# A nanobody against an actinomycete glutathione S-transferase

A tryptophan sits on a helix of this glutathione S-transferase from Actinomycetes, close to a strand where valines mingle with charged residues. What should a nanobody offer such a surface?

The target sequence: MTELLHLTEPGLWEAALAAGVYEGSTRGRTLAEEGFIHCSLPEQLEAVAALVYGDHPGPLVVLVIDTELVDVPIRYEAPAPGAPEYPHLYGPLPTSAVVEVRPWAAA

The starting nanobody: EVQVVESGGGLVQPGGSLRLSCAASGFTFNERVKHMGWYRQAPGNQHERVAIILGDGKKKYPDSVKGRFTISRDNAKNTGYLQMNSLKSEDTAVYYCATVVPTEDYFFRRYWGQGTQVTVSS

Co-folded model of the target and the binder:
């Protein structure tokens, strides 16, 4: 069972629930702007949270995504040569592919 | 208090059948359940999902069990089921029920049962 994680703001997730799809990508950027949704493997989430949201004053949520319920391409891509690869969803994330939503509990 | 409890596991010969049950309390299956799924884990392996029924009633199965396993739920009994037919030794595992339920606001919680052992052996 392969699950991916996505860290996002509660307001974006609430809007996605109403629409049936999530179209955010990363902090301050949409799927349309980026071309894909930035995701993390479970072991990558803490580093992404620190890097992207370290100065974020408000609450965050973690979306747990079941890749077998995702109907768009998933590619593992590095942001730079020598950097780790991260999973990217090339299209909208249906809310039905999300199997858990929990508060982010930063250290 | 939301809880799910599996039952119906046991020892069965290859080619046999079992029906697993997932009894829920603290919520009603016919209300805001997003998903109910069956998962299994053999020793030394990762969890594998073997069936899921989505909030809209759509059912999905991996190729390893498709045509042999059927997920369902009976809202009047507040119980989900996994009918397992044509069992093989490879199906030997602990089987877990998991239910995704919206809680307050926008959170989803996934509630797991404790598991029930299924052993397929001659």
């Amino acid at each position: 069972m392969t699950e991916l994680l996505h860290l996002t703001e509660p307001g974006l997730w609430e809007a996605a629930l109403a629409a049936g799809v999530y179209e955010g990508s990363t902090r301050g950027r949409t799927l349309a702007e980026e071309g894909f949704i930035h995701c993390s493997l479970p072991e990558q989430l803490e580093a992404v949270a620190a890097l992207v949201y370290g100065d974020h004053p408000g609450p965050l949520v973690v979306l747990v995504i079941d890749t077998e319920l995702v109907d768009v391409p998933i590619r593992y891509e590095a942001p730079a040569p020598g950097a780790p690869e991260y999973p990217h969803l090339y299209g909208p994330l249906p809310t039905s592919a999300v199997v858990e939503v929990r508060p982010w509990a930063a250290a | 208090e939301v809880q799910v409890v599996e039952s119906g596991g046991g020892l069965v010969q290859p080619g046999g059948s079992l029906r697993l049950s997932c009894a829920a309390s603290g919520f009603t299956f016919n209300e805001r359940v997003k998903h109910m799924g069956w998962y299994r884990q053999a020793p030394g392996n990762q969890h594998e999902r073997v069936a899921i029924i989505l909030g809209d009633g759509k059912k999905k199965y991996p190729d390893s069990v498709k045509g042999r396993f059927t997920i369902s739920r009976d809202n009047a009994k507040n119980t989900g089921y996994l009918q397992m037919n044509s069992l093989k030794s490879e199906d030997t595992a602990v089987y877990y029920c998991a239910t995704v339920v919206p809680t307050e606001d926008y959170f989803f919680r996934r509630y797991w049962g404790q598991g029930t052992q299924v052993t397929v052996s001659s």

Numbering runs sequentially along each chain and follows no antibody scheme. Every structure and outcome here is a computed prediction, with no assay behind it.

The binder's CDR3 loop lies across that tryptophan, Trp13, and the target strand from Val99 to Pro103. Each round alters the incumbent, the best design so far.

## Round 1: R110Q

What happens when the binder's Arg110, in CDR3, becomes glutamine? Predicted affinity falls sharply. The arginine forms salt bridges with the target's Glu3 and Glu100 and rests against Val99, whereas the variant cannot be placed reliably. Glutamine is polar but uncharged, so it probably makes a poor partner for these acids.

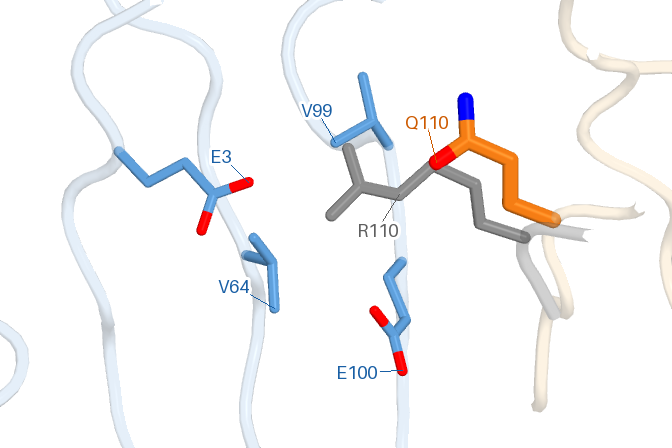
R110Q near target Glu3, Val99 and Glu100, with the old side chain gray, the new one orange and target residues blue. Here and below, any dashes link polar atoms that lie close in one sampled model; some don't hold up in repeat predictions, and the text doesn't count them.

## Round 2: L54F

How does phenylalanine fare in place of Leu54, in CDR2? It is predicted to destabilize the complex. Leucine only grazes the target's Leu69, and with the ring no dependable binding mode emerges. The extra bulk may be hard to accommodate, though so light a contact explains little.

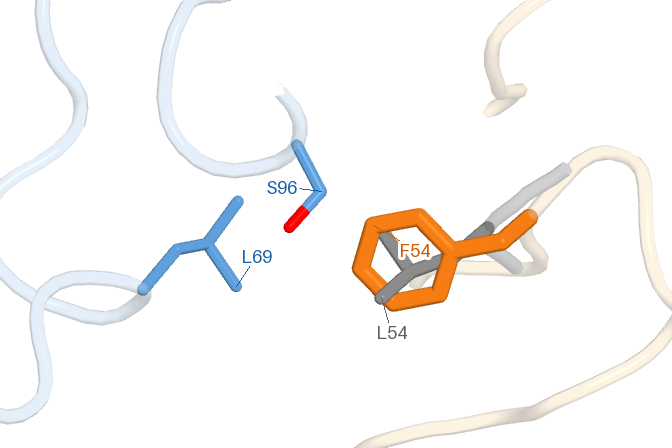
L54F beside target Leu69 and Ser96.

## Round 3: F108D

What if Phe108 in CDR3 becomes aspartate? The result is a predicted loss. Phenylalanine lies against the target's Trp13, Leu17, Glu100 and Val101, and its backbone hydrogen-bonds to that of Val101. The variant's position is uncertain, but a carboxylate would plausibly be costly to bury among greasy side chains and beside another acid.

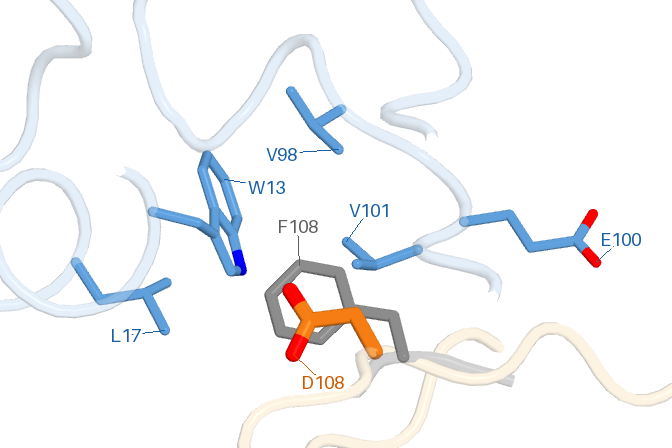
F108D among target Trp13, Leu17, Glu100 and Val101.

## Round 4: L54N

Does asparagine suit the binder's position 54? This change is predicted to be deleterious. Leucine's brush with target Leu69 gives way to a complex too uncertain to interpret. An amide may be a poor neighbor for a hydrocarbon side chain, but the contacts do not settle the cause.

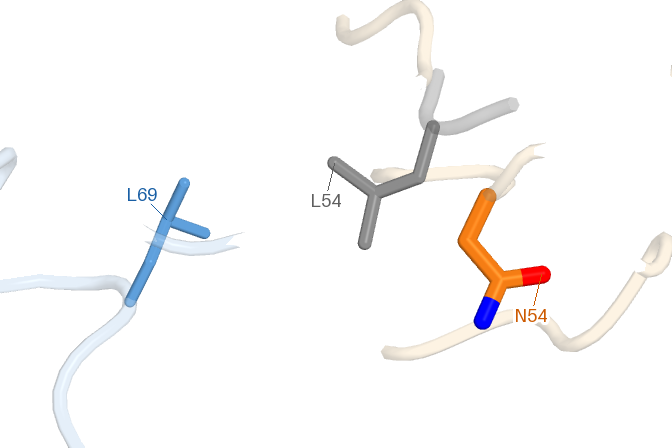
L54N next to target Leu69.

## Round 5: D105G

What follows from turning Asp105 in CDR3 into glycine? Predicted affinity rises, and this design becomes the incumbent. Neither residue keeps a lasting contact with the target, so contacts cannot explain the gain. Glycine may let the loop bend more comfortably, or shedding a negative charge may help near an acidic surface.

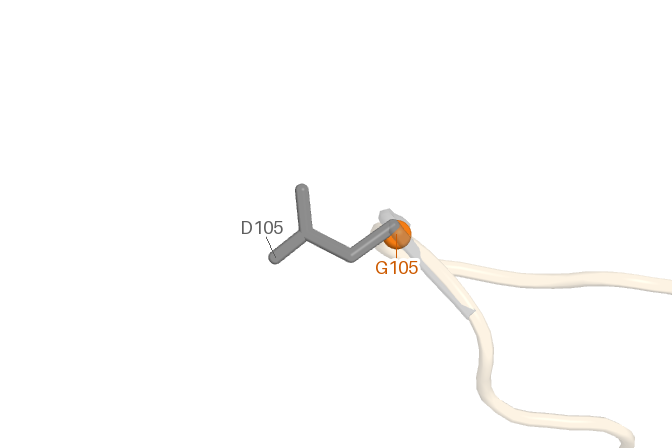
D105G, with no target residue close enough to be drawn.

## Round 6: V100F/Y106R/F108Y

Suppose CDR3 takes phenylalanine at 100, arginine at 106 and tyrosine at 108: what then? The predicted loss is large. In the incumbent, binder Val100 meets target Val99, Tyr106 covers target Pro10, Trp13, Glu14 and Val61, and Phe108 sits between helix and strand. The variant has no trustworthy placement. Added bulk or polarity could disturb these contacts, and no single change can be blamed.

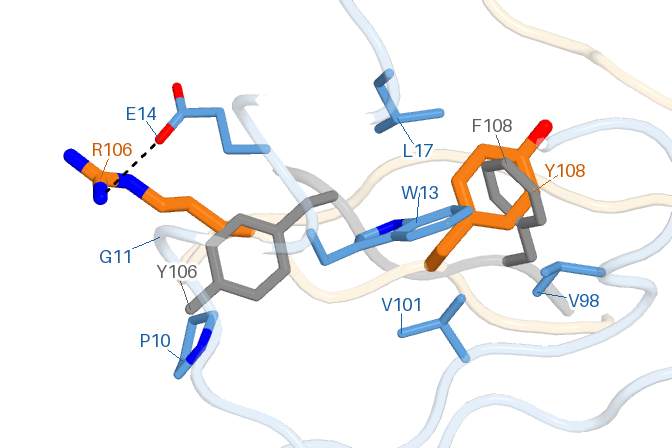
F108Y and Y106R near target Pro10, Trp13, Glu14, Leu17 and Val101.

## Round 7: Y106W

How does tryptophan compare with the binder's Tyr106? Predicted affinity falls. Both residues contact the target's Pro10, Trp13, Glu14 and Val61, and both hydrogen-bond through their backbone to Trp13. The larger ring finds no new partner, and the unchanged contacts leave the loss unexplained.

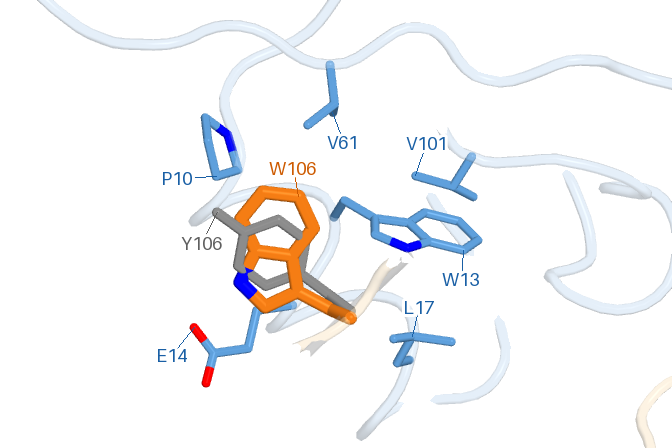
Y106W against target Pro10, Trp13, Glu14 and Val61.

## Round 8: F108H

Can histidine stand in for the binder's Phe108? It is predicted to destabilize the complex severely. Phenylalanine touches the target's Trp13, Leu17, Val98, Glu100 and Val101, while the histidine variant finds no convincing fit. Histidine keeps a flat ring but carries polar nitrogens, which suggests that a ring alone does not satisfy this largely nonpolar patch.

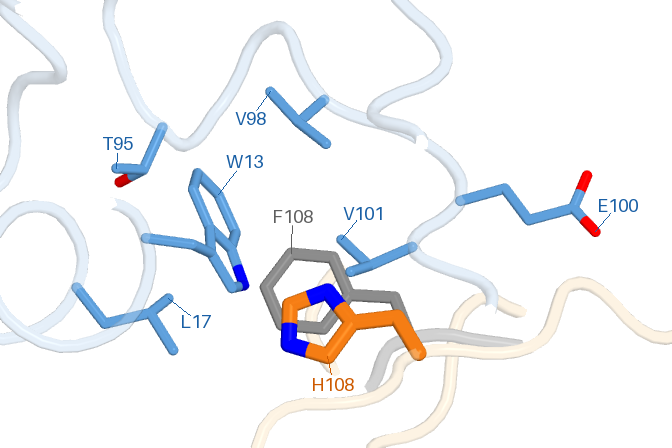
F108H among target Trp13, Leu17, Val98 and Val101.

## Round 9: H35Y/I52W/F108M

What comes of tyrosine at 35 in CDR1, tryptophan at 52 in CDR2 and methionine at 108 in CDR3? Together they are predicted to be deleterious.

The binder's His35 leans on target Ser96 and hydrogen-bonds to its backbone, whereas Tyr35 contacts Leu69 instead. Binder Ile52 sits against that same leucine, which Trp52 only skims. Met108 keeps target Trp13, Val98 and Val101, including the backbone bond, but loses Leu17 and Glu100. Any of these shifts could contribute.

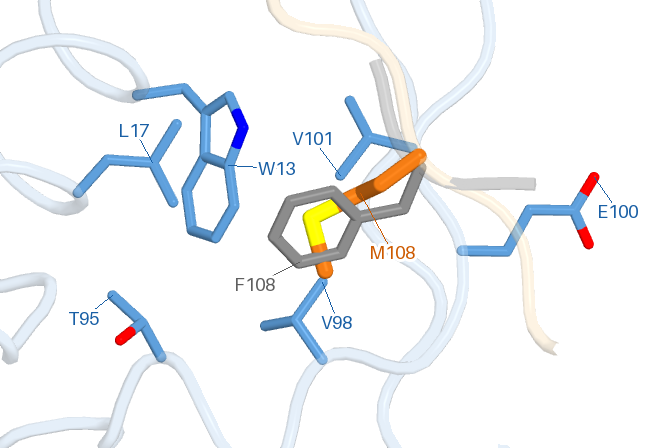
F108M near target Trp13, Leu17, Val98 and Val101.

## Round 10: R110Y

What does tyrosine do at the binder's position 110? It brings a steep predicted loss, with no reliable arrangement of the two proteins. A ring might cover target Val99 as arginine does, but a neutral hydroxyl is unlikely to replace the salt bridges to Glu3 and Glu100.

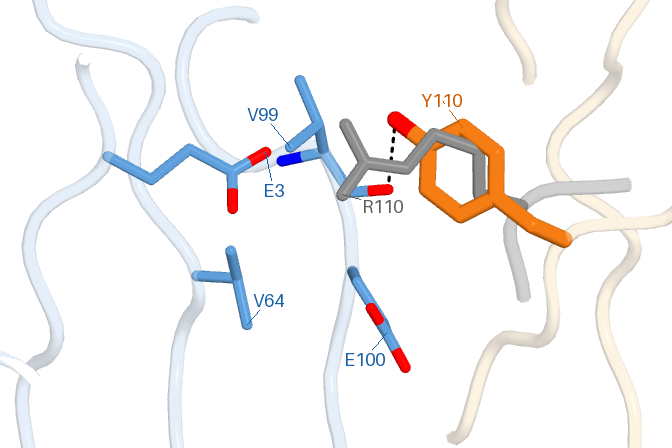
R110Y beside target Glu3, Val99 and Glu100.

## Round 11: V100Y/F108L/R110N

How does CDR3 fare with tyrosine at 100, leucine at 108 and asparagine at 110? Predicted affinity drops a long way. The original residues all engage the target strand around Val99 to Val101, and their replacements cannot be located with confidence. Removing arginine's charge is a plausible cause, given rounds 1 and 10, but this combination cannot tell us what each change does alone.

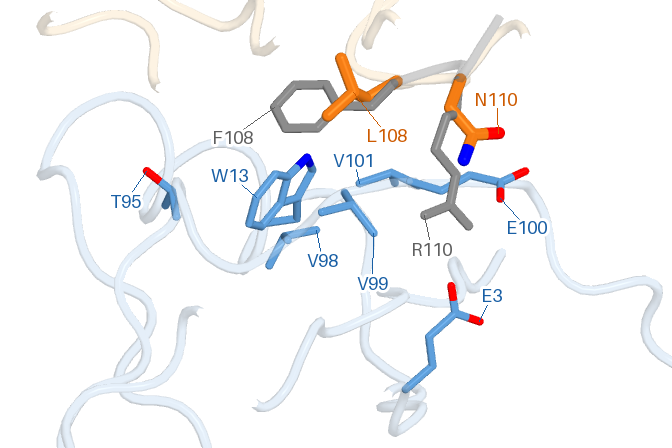
F108L and R110N near target Glu3, Trp13, Val99, Glu100 and Val101.

## Round 12: R110T

And if the binder's Arg110 becomes threonine? The change is predicted to be strongly deleterious, and the binding geometry is left unresolved. Short, branched and neutral, threonine presumably lacks both the reach and the charge that pair arginine with the target's Glu3 and Glu100.

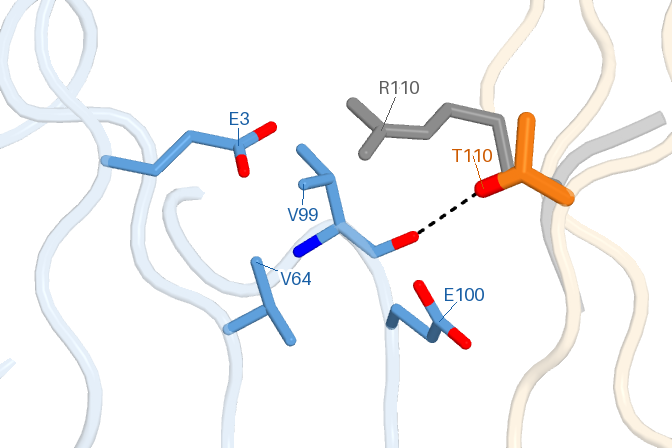
R110T with target Glu3, Val64, Val99 and Glu100.

## Round 13: L54I/F107I/R110K

What about isoleucine at binder positions 54 and 107, together with lysine at 110? The set is predicted to destabilize the complex.

Leu54 rests on target Leu69 in this incumbent, while Ile54 only brushes Leu69 and Ser96. Ile107 retains phenylalanine's target partners, Val101, Arg102 and Pro103. Lys110 touches target Glu100 but loses the salt bridges and the Val99 contact. Arginine's longer reach and broad guanidinium group may therefore matter beyond charge, although the other changes cloud that inference.

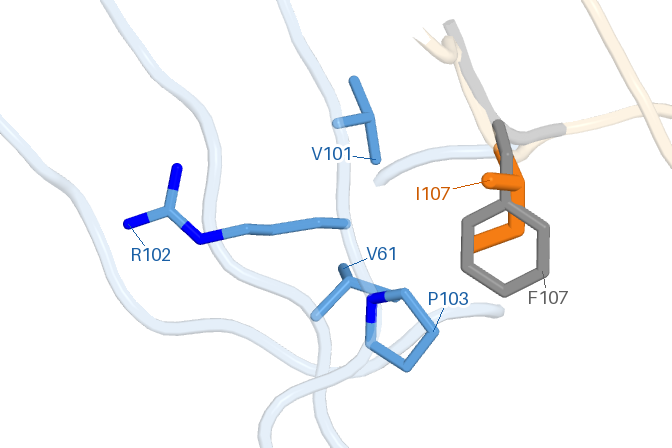
F107I against target Val101, Arg102 and Pro103.

## Round 14: F108L

What does leucine at binder position 108 do by itself? It is predicted to stabilize the complex, and it joins D105G in the incumbent. Leu108 gives up the target's Trp13 and Leu17 but keeps Val98, Glu100 and Val101, along with the backbone bond to Val101.

Lost contacts hardly explain a gain, but perhaps a compact nonpolar side chain settles more easily against the strand. The loss in round 11 now seems to lie with the changes that accompanied this leucine.

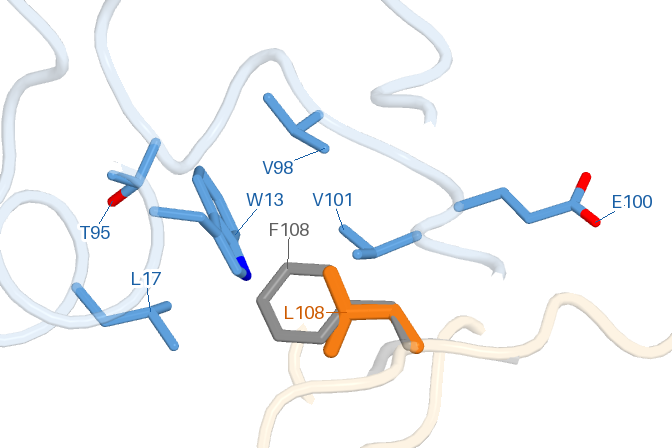
F108L among target Trp13, Leu17, Val98, Glu100 and Val101.

## Round 15: R110F

With Leu108 in place, how does phenylalanine serve at binder position 110? Predicted affinity plunges. Here arginine pairs with target Glu3 and lies against Val99, and the variant yields no credible docking. A hydrocarbon ring offers nothing to a carboxylate, which probably accounts for the result.

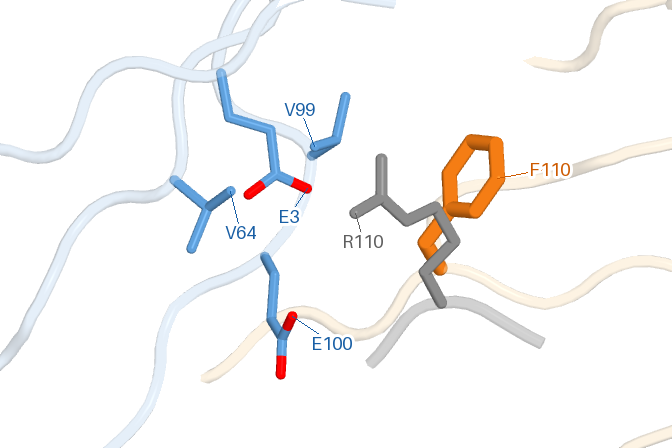
R110F near target Glu3, Val99 and Glu100.

## Round 16: T28S

Does it matter if Thr28 in CDR1 becomes serine? The change is predicted to be about neutral, and the incumbent keeps threonine. Neither residue engages the target consistently, so the missing methyl group presumably has little to affect.

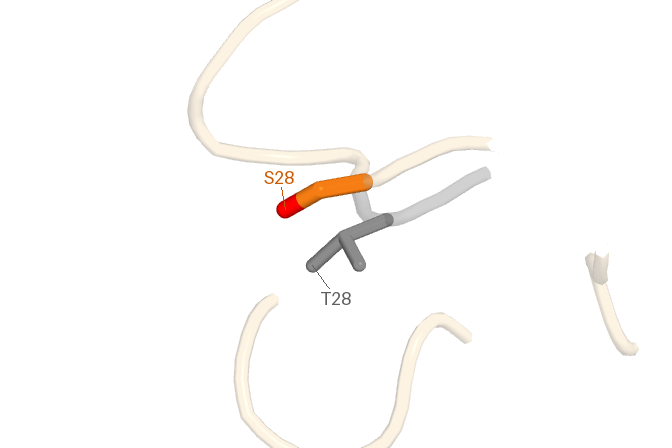
T28S, with no target residue near enough to be shown.

## Round 17: T103G/Y106G/F107L

What happens when CDR3 receives glycines at 103 and 106 and leucine at 107? The combination is predicted to be beneficial and becomes the incumbent.

Position 103 has no persistent target contact before or after. Gly106 gives up tyrosine's packing but preserves the backbone hydrogen bond to target Trp13, and Leu107 still meets target Val101, Arg102 and Pro103. Elsewhere, binder Arg110 regains its packing and salt bridge with target Glu100, and binder Lys60 reaches target Leu69 as binder Arg49 leaves it. A more flexible loop may seat itself better, but the credit belongs to the set.

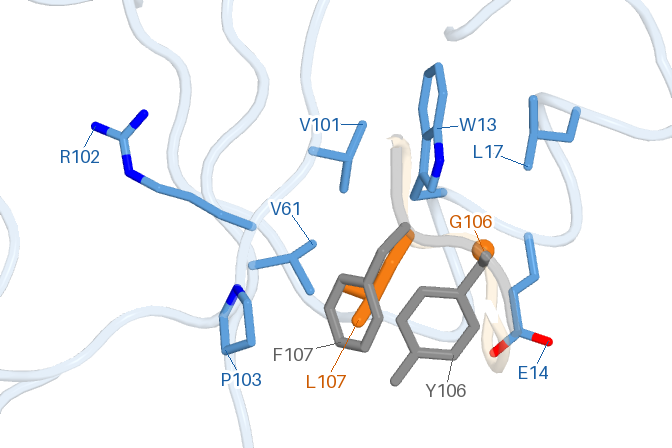
Y106G and F107L near target Trp13, Glu14, Val101, Arg102 and Pro103.

## The design with T103G/D105G/Y106G/F107L/F108L

The best design overall carries the changes from rounds 5, 14 and 17, all in CDR3. It shows a large predicted gain over the start, and its interface is modelled with confidence.

Its sequence: EVQVVESGGGLVQPGGSLRLSCAASGFTFNERVKHMGWYRQAPGNQHERVAIILGDGKKKYPDSVKGRFTISRDNAKNTGYLQMNSLKSEDTAVYYCATVVPGEGGLLRRYWGQGTQVTVSS

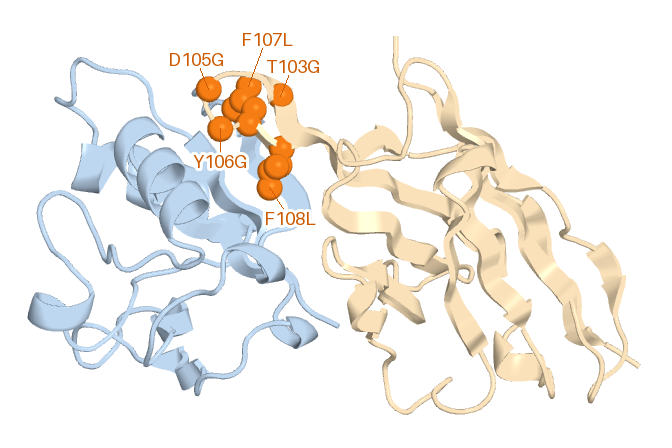
The whole final complex, with the target pale blue, the binder pale orange and side chains that differ from the start as orange spheres.

## What does this target want from a binder?

The predictions most clearly favor arginine at binder position 110, facing the target's Glu3 and Glu100. Every neutral replacement comes with a large predicted loss, and lysine, tried only in combination, forms no salt bridge.

At 108 they favor nonpolar leucine, with its backbone bonded to target Val101, and they disfavor aspartate and histidine. A hydrophobic side chain at 107 covers target Val101 to Pro103. The loop just before it does well with glycine at 105 and, as part of a set, at 103 and 106. The bond from position 106 to target Trp13 needs only backbone, and tryptophan at 106 lowers predicted affinity.

Around this core, the binder's His35 hydrogen-bonds to target Ser96, Tyr39 meets target Met1, Arg49 pairs with target Asp66 and Glu68, Val100 touches target Val99, and Ile52 and Lys60 contact target Leu69. None of these binder residues is tested alone, though aromatic replacements at 35, 52 and 100 appear only in losing combinations. At 54, the predictions favor keeping leucine over either phenylalanine or asparagine.